# Side-chain edits in a minibinder designed against CutA

The starting design was a 65-residue minibinder of two helices, modelled against the divalent-cation tolerance protein CutA from Verrucomicrobiota. All structures and outcomes described here came from computation and remain unverified by experiment.

Target sequence: MLLAWTTVGSLDDANRLARDVIARKLAVCVQIEGPITSHYRWEDKTCEEQEFRLCFKFLEEQHSGLQQHVLAHHPYDTPEWIVVTAEYVAEKFLSWAKANSTNPPL

Starting binder sequence: MTEREELEARRANILEKMAIYARLYAEDLAATSDPGERESFRASYAKHLRRSSRDLAYVLEKLAQ

Here is the predicted structure of the unmutated complex.
Amino acid sequence: MLLAWTTVGSLDDANRLARDVIARKLAVCVQIEGPITSHYRWEDKTCEEQEFRLCFKFLEEQHSGLQQHVLAHHPYDTPEWIVVTAEYVAEKFLSWAKANSTNPPL
Amino acid sequence: MTEREELEARRANILEKMAIYARLYAEDLAATSDPGERESFRASYAKHLRRSSRDLAYVLEKLAQ
């Protein structure tokens, strides 16, 4: 199982992206946290903004489809996109995730 | 990829997303008469537009150099 994160500027944009991803079965779960405070540099100035963070939980076979969709529909030109592999997943949760995959059964 | 080619790709990407989100805002407004929802959509779109315009202005300035 994989986890990925991105951020958007509003709860409306976060919900739109999450609903679309779930409706298309590109991930099994999307969680939204926020508002969060982001500190970054832009044009050699420090910036501070409120954002909303999305966490996607998905299977390895969903990775390329999810990534392509999120990057294409993201409101930002240069969005945060970070993917990590889960070291351990509880058996019942993993079974649920596989049952809700977009991929055909083996 | 050269710096100019990268800037040109960024310009195209920003313009495309600005067009998509302008259309989404119009659709959101058309779908509700609730004043609270309309204000939320306006605030969301205004924030997107501000960031997109900042990024576009930067790219256009760099391409002019």

The binder's first helix lay along the target loop from His74 to Asp77 and reached Arg16 on a target helix. Its second helix ran from target Ser10 and Asp12 to the strands bearing Tyr40, Trp42, Glu49 and Glu51. Each new design was made from, and compared with, the best design so far, called the baseline. Edits always refer to binder residues.

## 1. Phe41→Asn/Asp55→Trp

Binder Phe41 rested against target Asp12, while binder Asp55 formed a hydrogen bond with target Trp42. The pair of edits was predicted to be very harmful, and the complex could no longer be modelled reliably. Lost packing at position 41 or crowding at 55 could have been responsible.

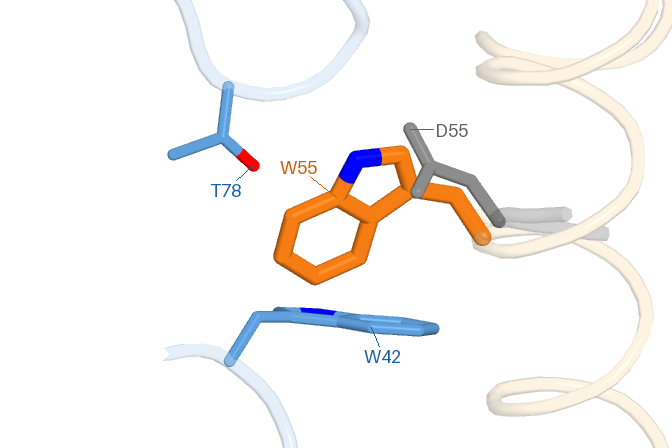
Asp55→Trp near target Trp42 and Thr78, with the old side chain in gray, the new one in orange and target residues in blue. Each close-up shows one of several predicted models, with close polar atoms joined by dashes; the text goes by what most predictions agree on, which may be fewer bonds.

## 2. Leu24→Phe/Arg51→Asn

Binder Leu24 lay against target Arg16. Binder Arg51 formed salt bridges with target Glu49 and Glu51, and both touched and hydrogen-bonded to target Tyr76. Together the edits were predicted to be harmful. Phe24 still met Arg16, but Asn51 made no lasting contact, and binder Arg54 and Tyr58 lost interactions with target Tyr40 and Trp42, respectively. A short, neutral side chain probably could not replace arginine in this acidic patch, although that edit was not tested alone.

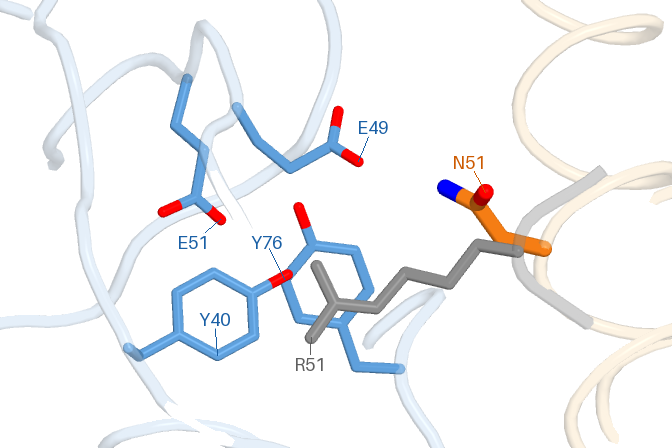
Arg51→Asn with target Tyr40, Glu49, Glu51 and Tyr76.

## 3. Lys47→Glu

Binder Lys47 touched target Gly9 and hydrogen-bonded to the backbone of target Gly9 and Gln50. Reversing its charge was predicted to be harmless, with no clear gain, so the baseline stayed. Glu47 still touched Gly9 but lost the hydrogen bonds and sat near the similarly charged target Glu49. A new salt bridge from binder Arg50 to Glu49 may have compensated.

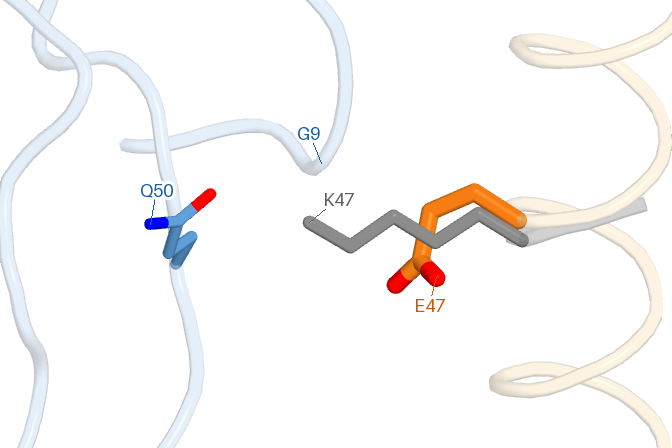
Lys47→Glu beside target Gly9 and Gln50.

## 4. Ile14→Tyr

Binder Ile14 sat against target Asp77. Tyrosine in its place was predicted to be severely harmful, leaving the binder without a dependable placement. The larger aromatic side chain may not have fitted where the first helix met this loop.

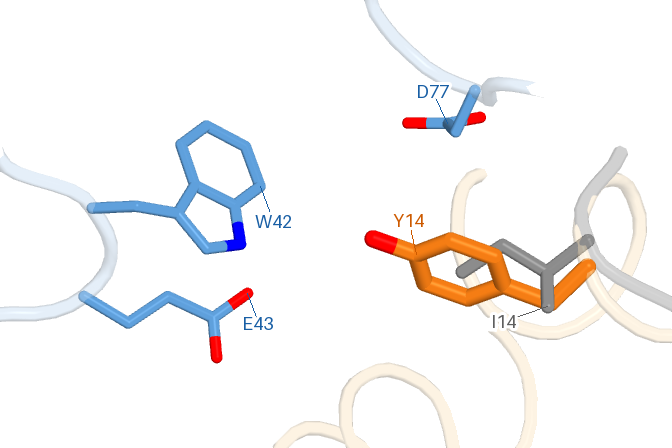
Ile14→Tyr near target Trp42, Glu43 and Asp77.

## 5. Arg54→Phe

Binder Arg54 hydrogen-bonded to target Tyr40 and leaned on target Trp42. The edit was predicted to be harmless but brought no advantage, and it was not kept. Phe54 lay against target Glu43 and Lys45 instead. Binder Arg10 gained a salt bridge to Glu43, while binder Arg51 lost its bridge to target Glu49, so gains and losses may have cancelled.

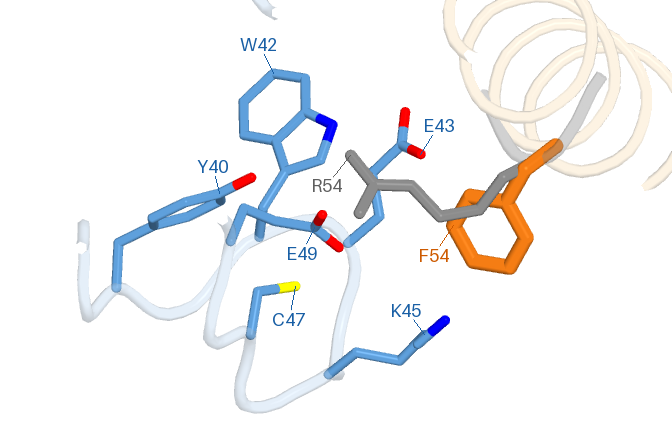
Arg54→Phe among target Tyr40, Trp42, Glu43, Lys45 and Glu49.

## 6. Ser44→Lys

Binder Ser44 hydrogen-bonded to target Ser10 and fitted against target Asp12. The prediction for lysine was strongly harmful, with no credible arrangement of the complex. A positive charge might seem suited to the nearby aspartate, but the site probably had room only for a small side chain.

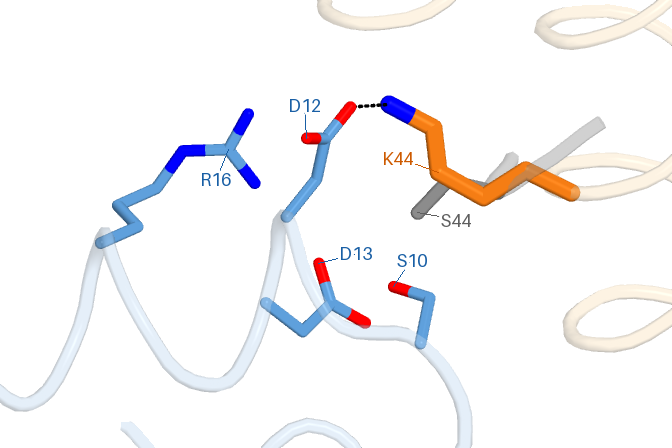
Ser44→Lys near target Ser10, Asp12, Asp13 and Arg16.

## 7. Leu24→Asp/Asp55→Ser

Binder Leu24 offered target Arg16 only a nonpolar surface, and binder Asp55 hydrogen-bonded to target Trp42. This combination was predicted to be helpful and became the baseline.

Asp24 stayed against Arg16 and added a salt bridge and a hydrogen bond involving backbone, while Ser55 hydrogen-bonded to target Glu43. Binder Arg10 gained contact with Trp42 and a salt bridge to Glu43. Some hydrogen bonds from the first helix were lost, but binder Lys17 acquired one to the backbone of target Ala72. Better charge matching was a plausible explanation, since an acid had been placed beside an arginine and another removed from an acidic neighbourhood. The edits' separate contributions were unknown.

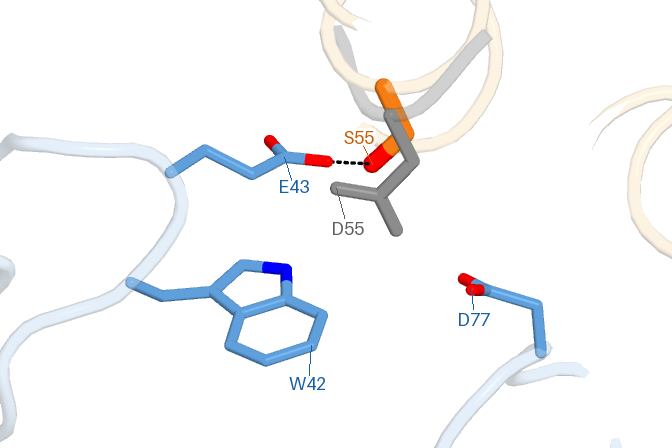
Asp55→Ser with target Trp42, Glu43 and Asp77.

## 8. Lys17→Asn

Binder Lys17 hydrogen-bonded to the backbone of target Leu71, Ala72 and His74, and lay along His74, Tyr76 and Asp77. Asparagine was predicted to be very harmful, and the binder's position became uncertain. Backbone carbonyls at the end of a helix attract a positive group, and asparagine probably lacked both the charge and the reach to engage them.

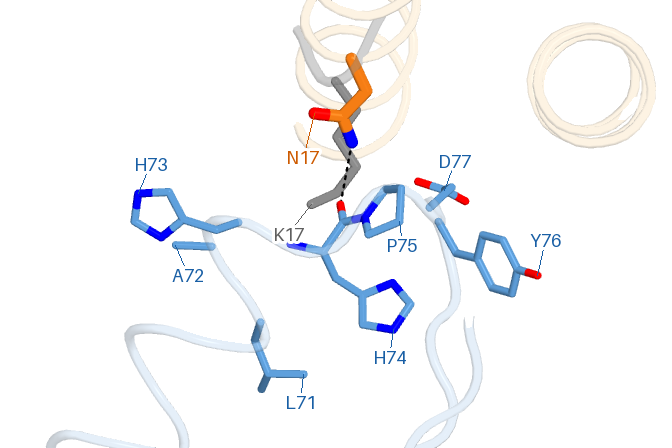
Lys17→Asn beside the target stretch from Leu71 to Asp77.

## 9. Lys17→Leu/Ser40→Ala

These edits removed the amine that binder Lys17 directed at the target backbone around Leu71 to His74, and the hydroxyl linking binder Ser40 to target Asp12. The result was a strongly harmful prediction with no trustworthy interface. Leucine cannot donate side-chain hydrogen bonds, which fitted the inferred need for lysine, though Ala40 may also have contributed.

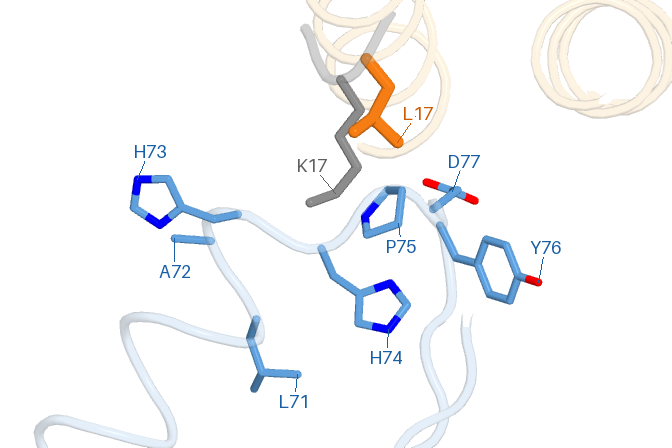
Lys17→Leu beside target Leu71 through Asp77.

## 10. Arg10→His/Phe41→Arg/Arg54→Ile/Tyr58→Asn

Binder Arg10 touched target Trp42 and formed salt bridges with Glu43 and Asp77, while binder Phe41 covered target Asp12. Binder Arg54 now sat near the positive target Lys45, and binder Tyr58 lay against target Glu43 and Asp44, hydrogen-bonding to the latter. The set was predicted to be severely harmful, and no convincing complex emerged. Losing the salt bridges of Arg10 was one possible cause among several.

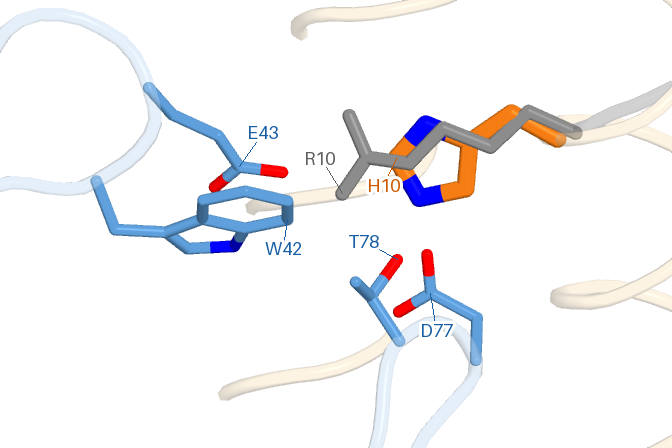
Arg10→His, overlaid on the baseline's pose, near target Trp42, Glu43, Asp77 and Thr78.

## 11. Phe41→His

The ring of binder Phe41 rested on target Asp12. Exchanging it for a smaller, polar ring was predicted to be harmful, even though His41 formed hydrogen bonds with Asp12. The contacts did not explain this result. Phenylalanine may have packed better, a reading compatible with designs 1 and 10.

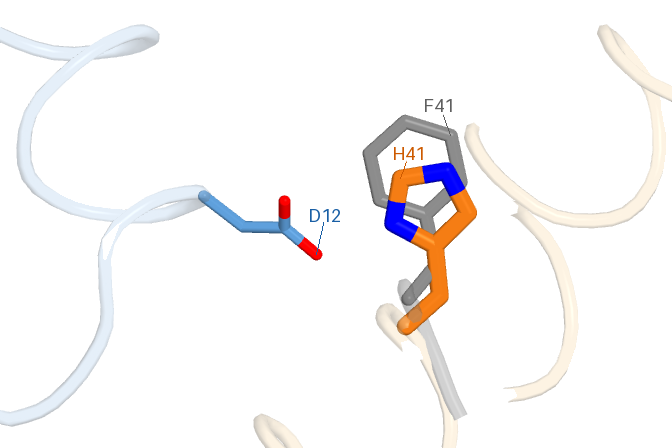
Phe41→His beside target Asp12.

## 12. Lys17→Met/Tyr21→Arg/Glu27→Ser/Tyr58→His

Binder Lys17 engaged the target backbone around Leu71 to His74, and binder Tyr21 lay against target Asp13 and Pro75, hydrogen-bonding to Asp13. Binder Glu27 had no persistent partner, while Tyr58 met target Glu43 and Asp44. Changing all four was predicted to be very harmful, and the binding mode was left unresolved. Methionine approaches lysine in length but lacks its charged tip, which may have mattered alongside the loss of both tyrosines.

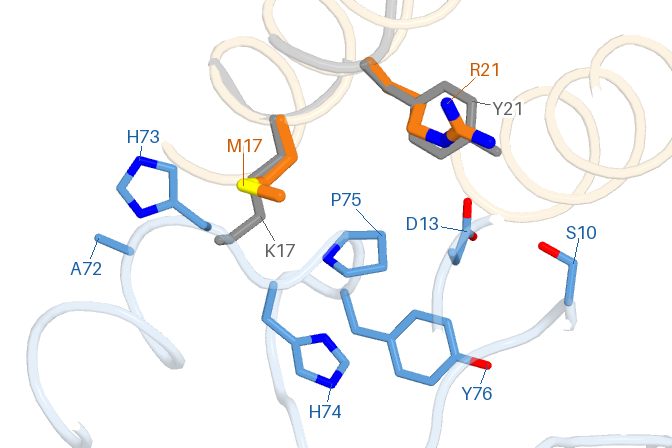
Lys17→Met and Tyr21→Arg, overlaid on the baseline's pose, with target Asp13 and Ala72 through Tyr76.

## 13. Ile14→Thr/Lys17→Met/Asp24→Trp/Arg54→Gln

Binder Ile14 touched target Asp77, beside the backbone site occupied by binder Lys17. Binder Asp24 paired with target Arg16, and binder Arg54 lay near target Lys45. The combined edits were predicted to be strongly harmful, with no reliable model of the interface. Removing Lys17 could have sufficed, but the salt bridge from Asp24 was also forfeited.

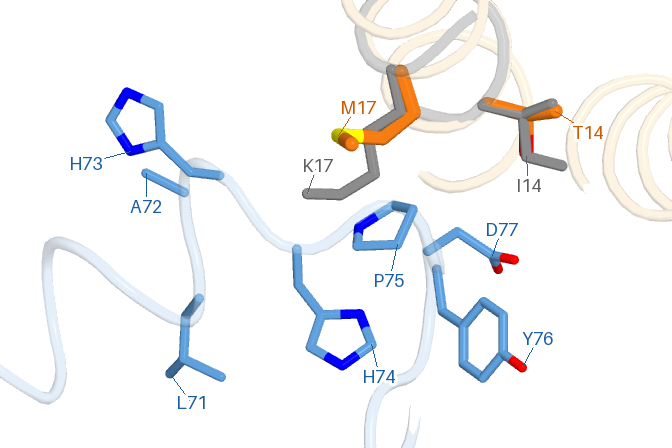
Lys17→Met and Ile14→Thr, overlaid on the baseline's pose, beside target Leu71 through Asp77.

## 14. Tyr21→Trp/Phe41→Val/Lys47→Asn/Arg54→Ala

Binder Tyr21 spanned target Asp13 and Pro75, and binder Phe41 met target Asp12. Binder Lys47 bonded to the backbone of target Gly9 and Gln50, while Arg54 neighboured target Lys45. A very harmful effect was predicted, and the binder could not be placed with confidence. Positions 47 and 54 had each tolerated a different edit, making the aromatic positions the likelier, though unproven, cause.

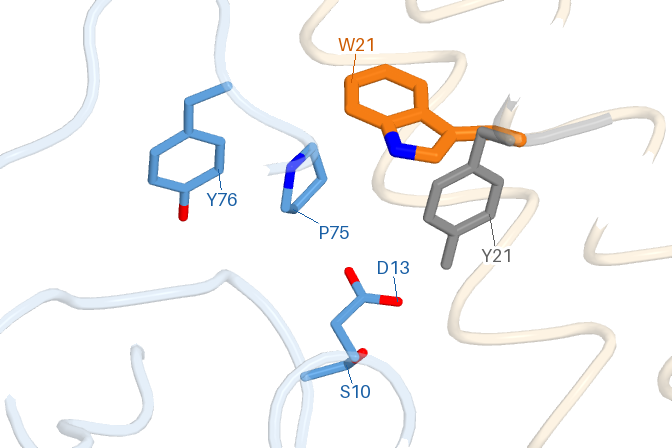
Tyr21→Trp, overlaid on the baseline's pose, near target Ser10, Asp13, Pro75 and Tyr76.

## 15. Glu16→Leu

Binder Glu16, on the first helix, had no sustained contact with the target. Leucine there was predicted to be helpful and was carried into the baseline. Leu16 made no lasting contact either, and the only addition was packing between binder Arg10 and target Glu43. The benefit may have been indirect, through a steadier helix or less negative charge near an acidic target.

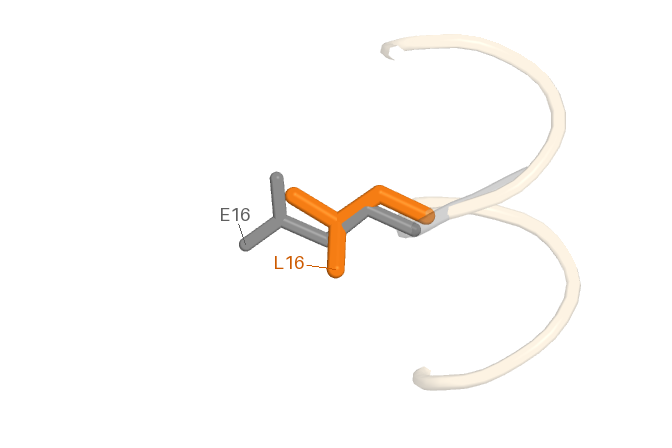
Glu16→Leu, with no target residue close enough to be drawn.

## 16. His48→Phe

Binder His48 lay against target Pro75 and hydrogen-bonded to its backbone. Phenylalanine was predicted to be harmless, without improving on the baseline, and was not adopted at this step. Phe48 kept the proline contact but lost the hydrogen bond, suggesting that either ring could serve.

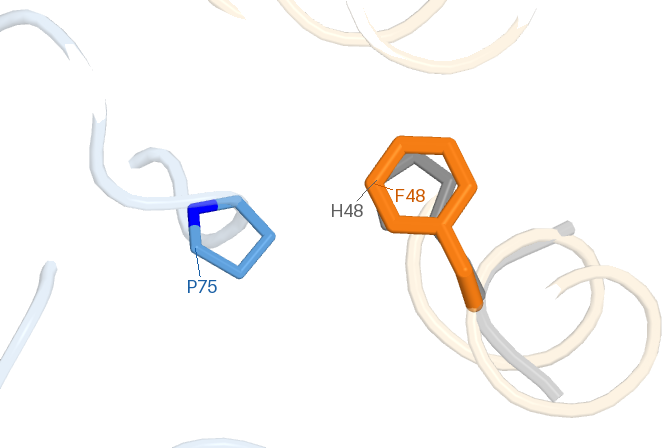
His48→Phe against target Pro75.

## 17. Glu6→Arg/Ala19→Glu/Tyr25→His/His48→Phe

Binder Glu6, Ala19 and Tyr25 had no regular target partners, whereas binder His48 touched and hydrogen-bonded to target Pro75. Together these edits were predicted to be helpful, and all four entered the baseline. Arg6 and Glu19 remained without steady contacts, His25 only grazed target Arg16, and Phe48 rested on Pro75. Because His48→Phe alone had made no clear difference, the gain presumably required at least one of the other edits. The contacts did not reveal how.

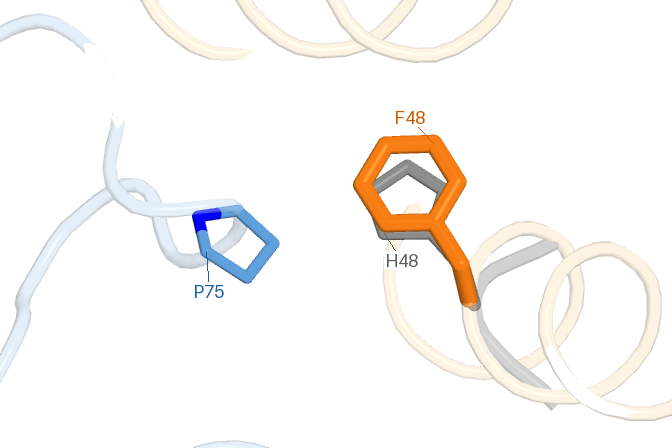
His48→Phe beside target Pro75.

## 18. Thr2→Ser/Tyr21→Arg/His25→Asp/Ser55→Asn

Binder Thr2 had no settled contact, and binder Tyr21 lay across target Asp13 and Pro75. Binder His25 brushed target Arg16, while Ser55 hydrogen-bonded to target Glu43. The design was predicted to be very harmful, and the baseline was retained.

Arg21 formed a salt bridge with Asp13 but lost the proline contact and approached the positive Arg16. Asp25 paired with Arg16, Asn55 bonded to target Trp42 and Asp77, and Ser2 had no partner. Binder Arg51 gained a salt bridge to target Glu49, but binder Arg10, Lys17 and Asp24 each lost packing. The new salt bridges apparently did not make up for a looser fit, although no single edit could be blamed.

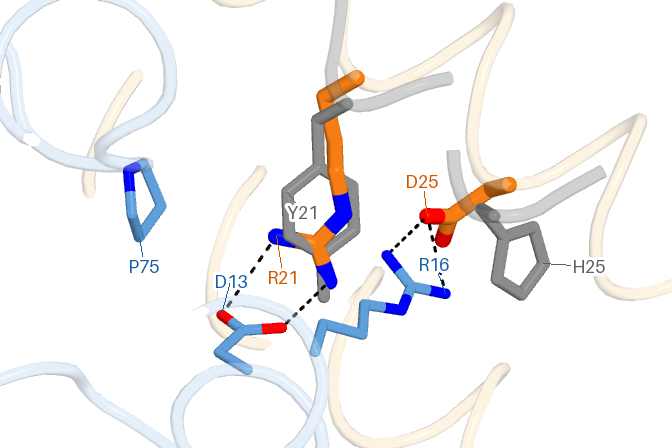
Tyr21→Arg and His25→Asp with target Asp13, Arg16 and Pro75.

## The final design and what the target favored

Design 17 was the best overall, with a confidently modelled interface and a large predicted improvement over the start. It carried Glu6→Arg/Glu16→Leu/Ala19→Glu/Leu24→Asp/Tyr25→His/His48→Phe/Asp55→Ser.

Final binder sequence: MTERERLEARRANILLKMEIYARDHAEDLAATSDPGERESFRASYAKFLRRSSRSLAYVLEKLAQ

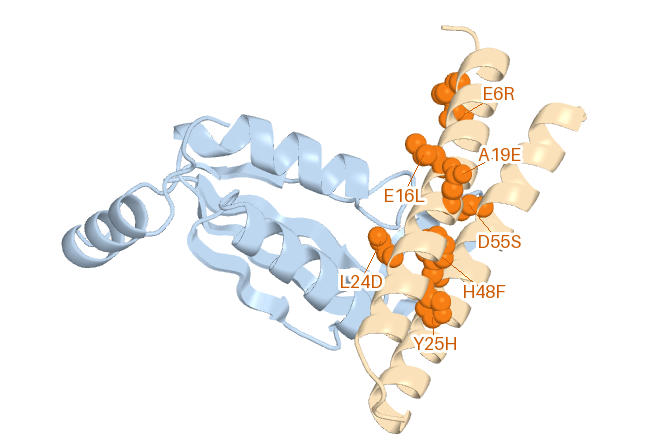
The final complex, with the target in pale blue, the binder in pale orange and side chains that differ from the start as orange spheres.

Single edits gave the clearest guidance. The predictions favored a long, positive lysine at binder position 17, directed at the backbone of target Leu71, Ala72 and His74. They also favored a compact isoleucine at 14 against target Asp77, a small serine at 44 beside target Ser10 and Asp12, and phenylalanine at 41 over Asp12.

Support for the rest of the interface came mainly from combined edits and modelled contacts. These favored arginine at binder position 10 between target Glu43 and Asp77, arginine at 51 by target Tyr40 and Tyr76, and tyrosine at 21 across target Asp13 and Pro75. Acids at binder positions 24 and 28 suited target Arg16, while serine at 55 and tyrosine at 58 suited the target's Glu43–Asp44 loop. Position 48 accepted either ring tried against Pro75, and positions 47 and 54 each tolerated a substantial change.

The predictions argued against added bulk at binder positions 14 and 44, removal of the charged tip at 17, and exchanging aromatic packing at 21 or 41 for extra polar bonds. They favored preserving these close fits while adjusting charge and peripheral positions around them.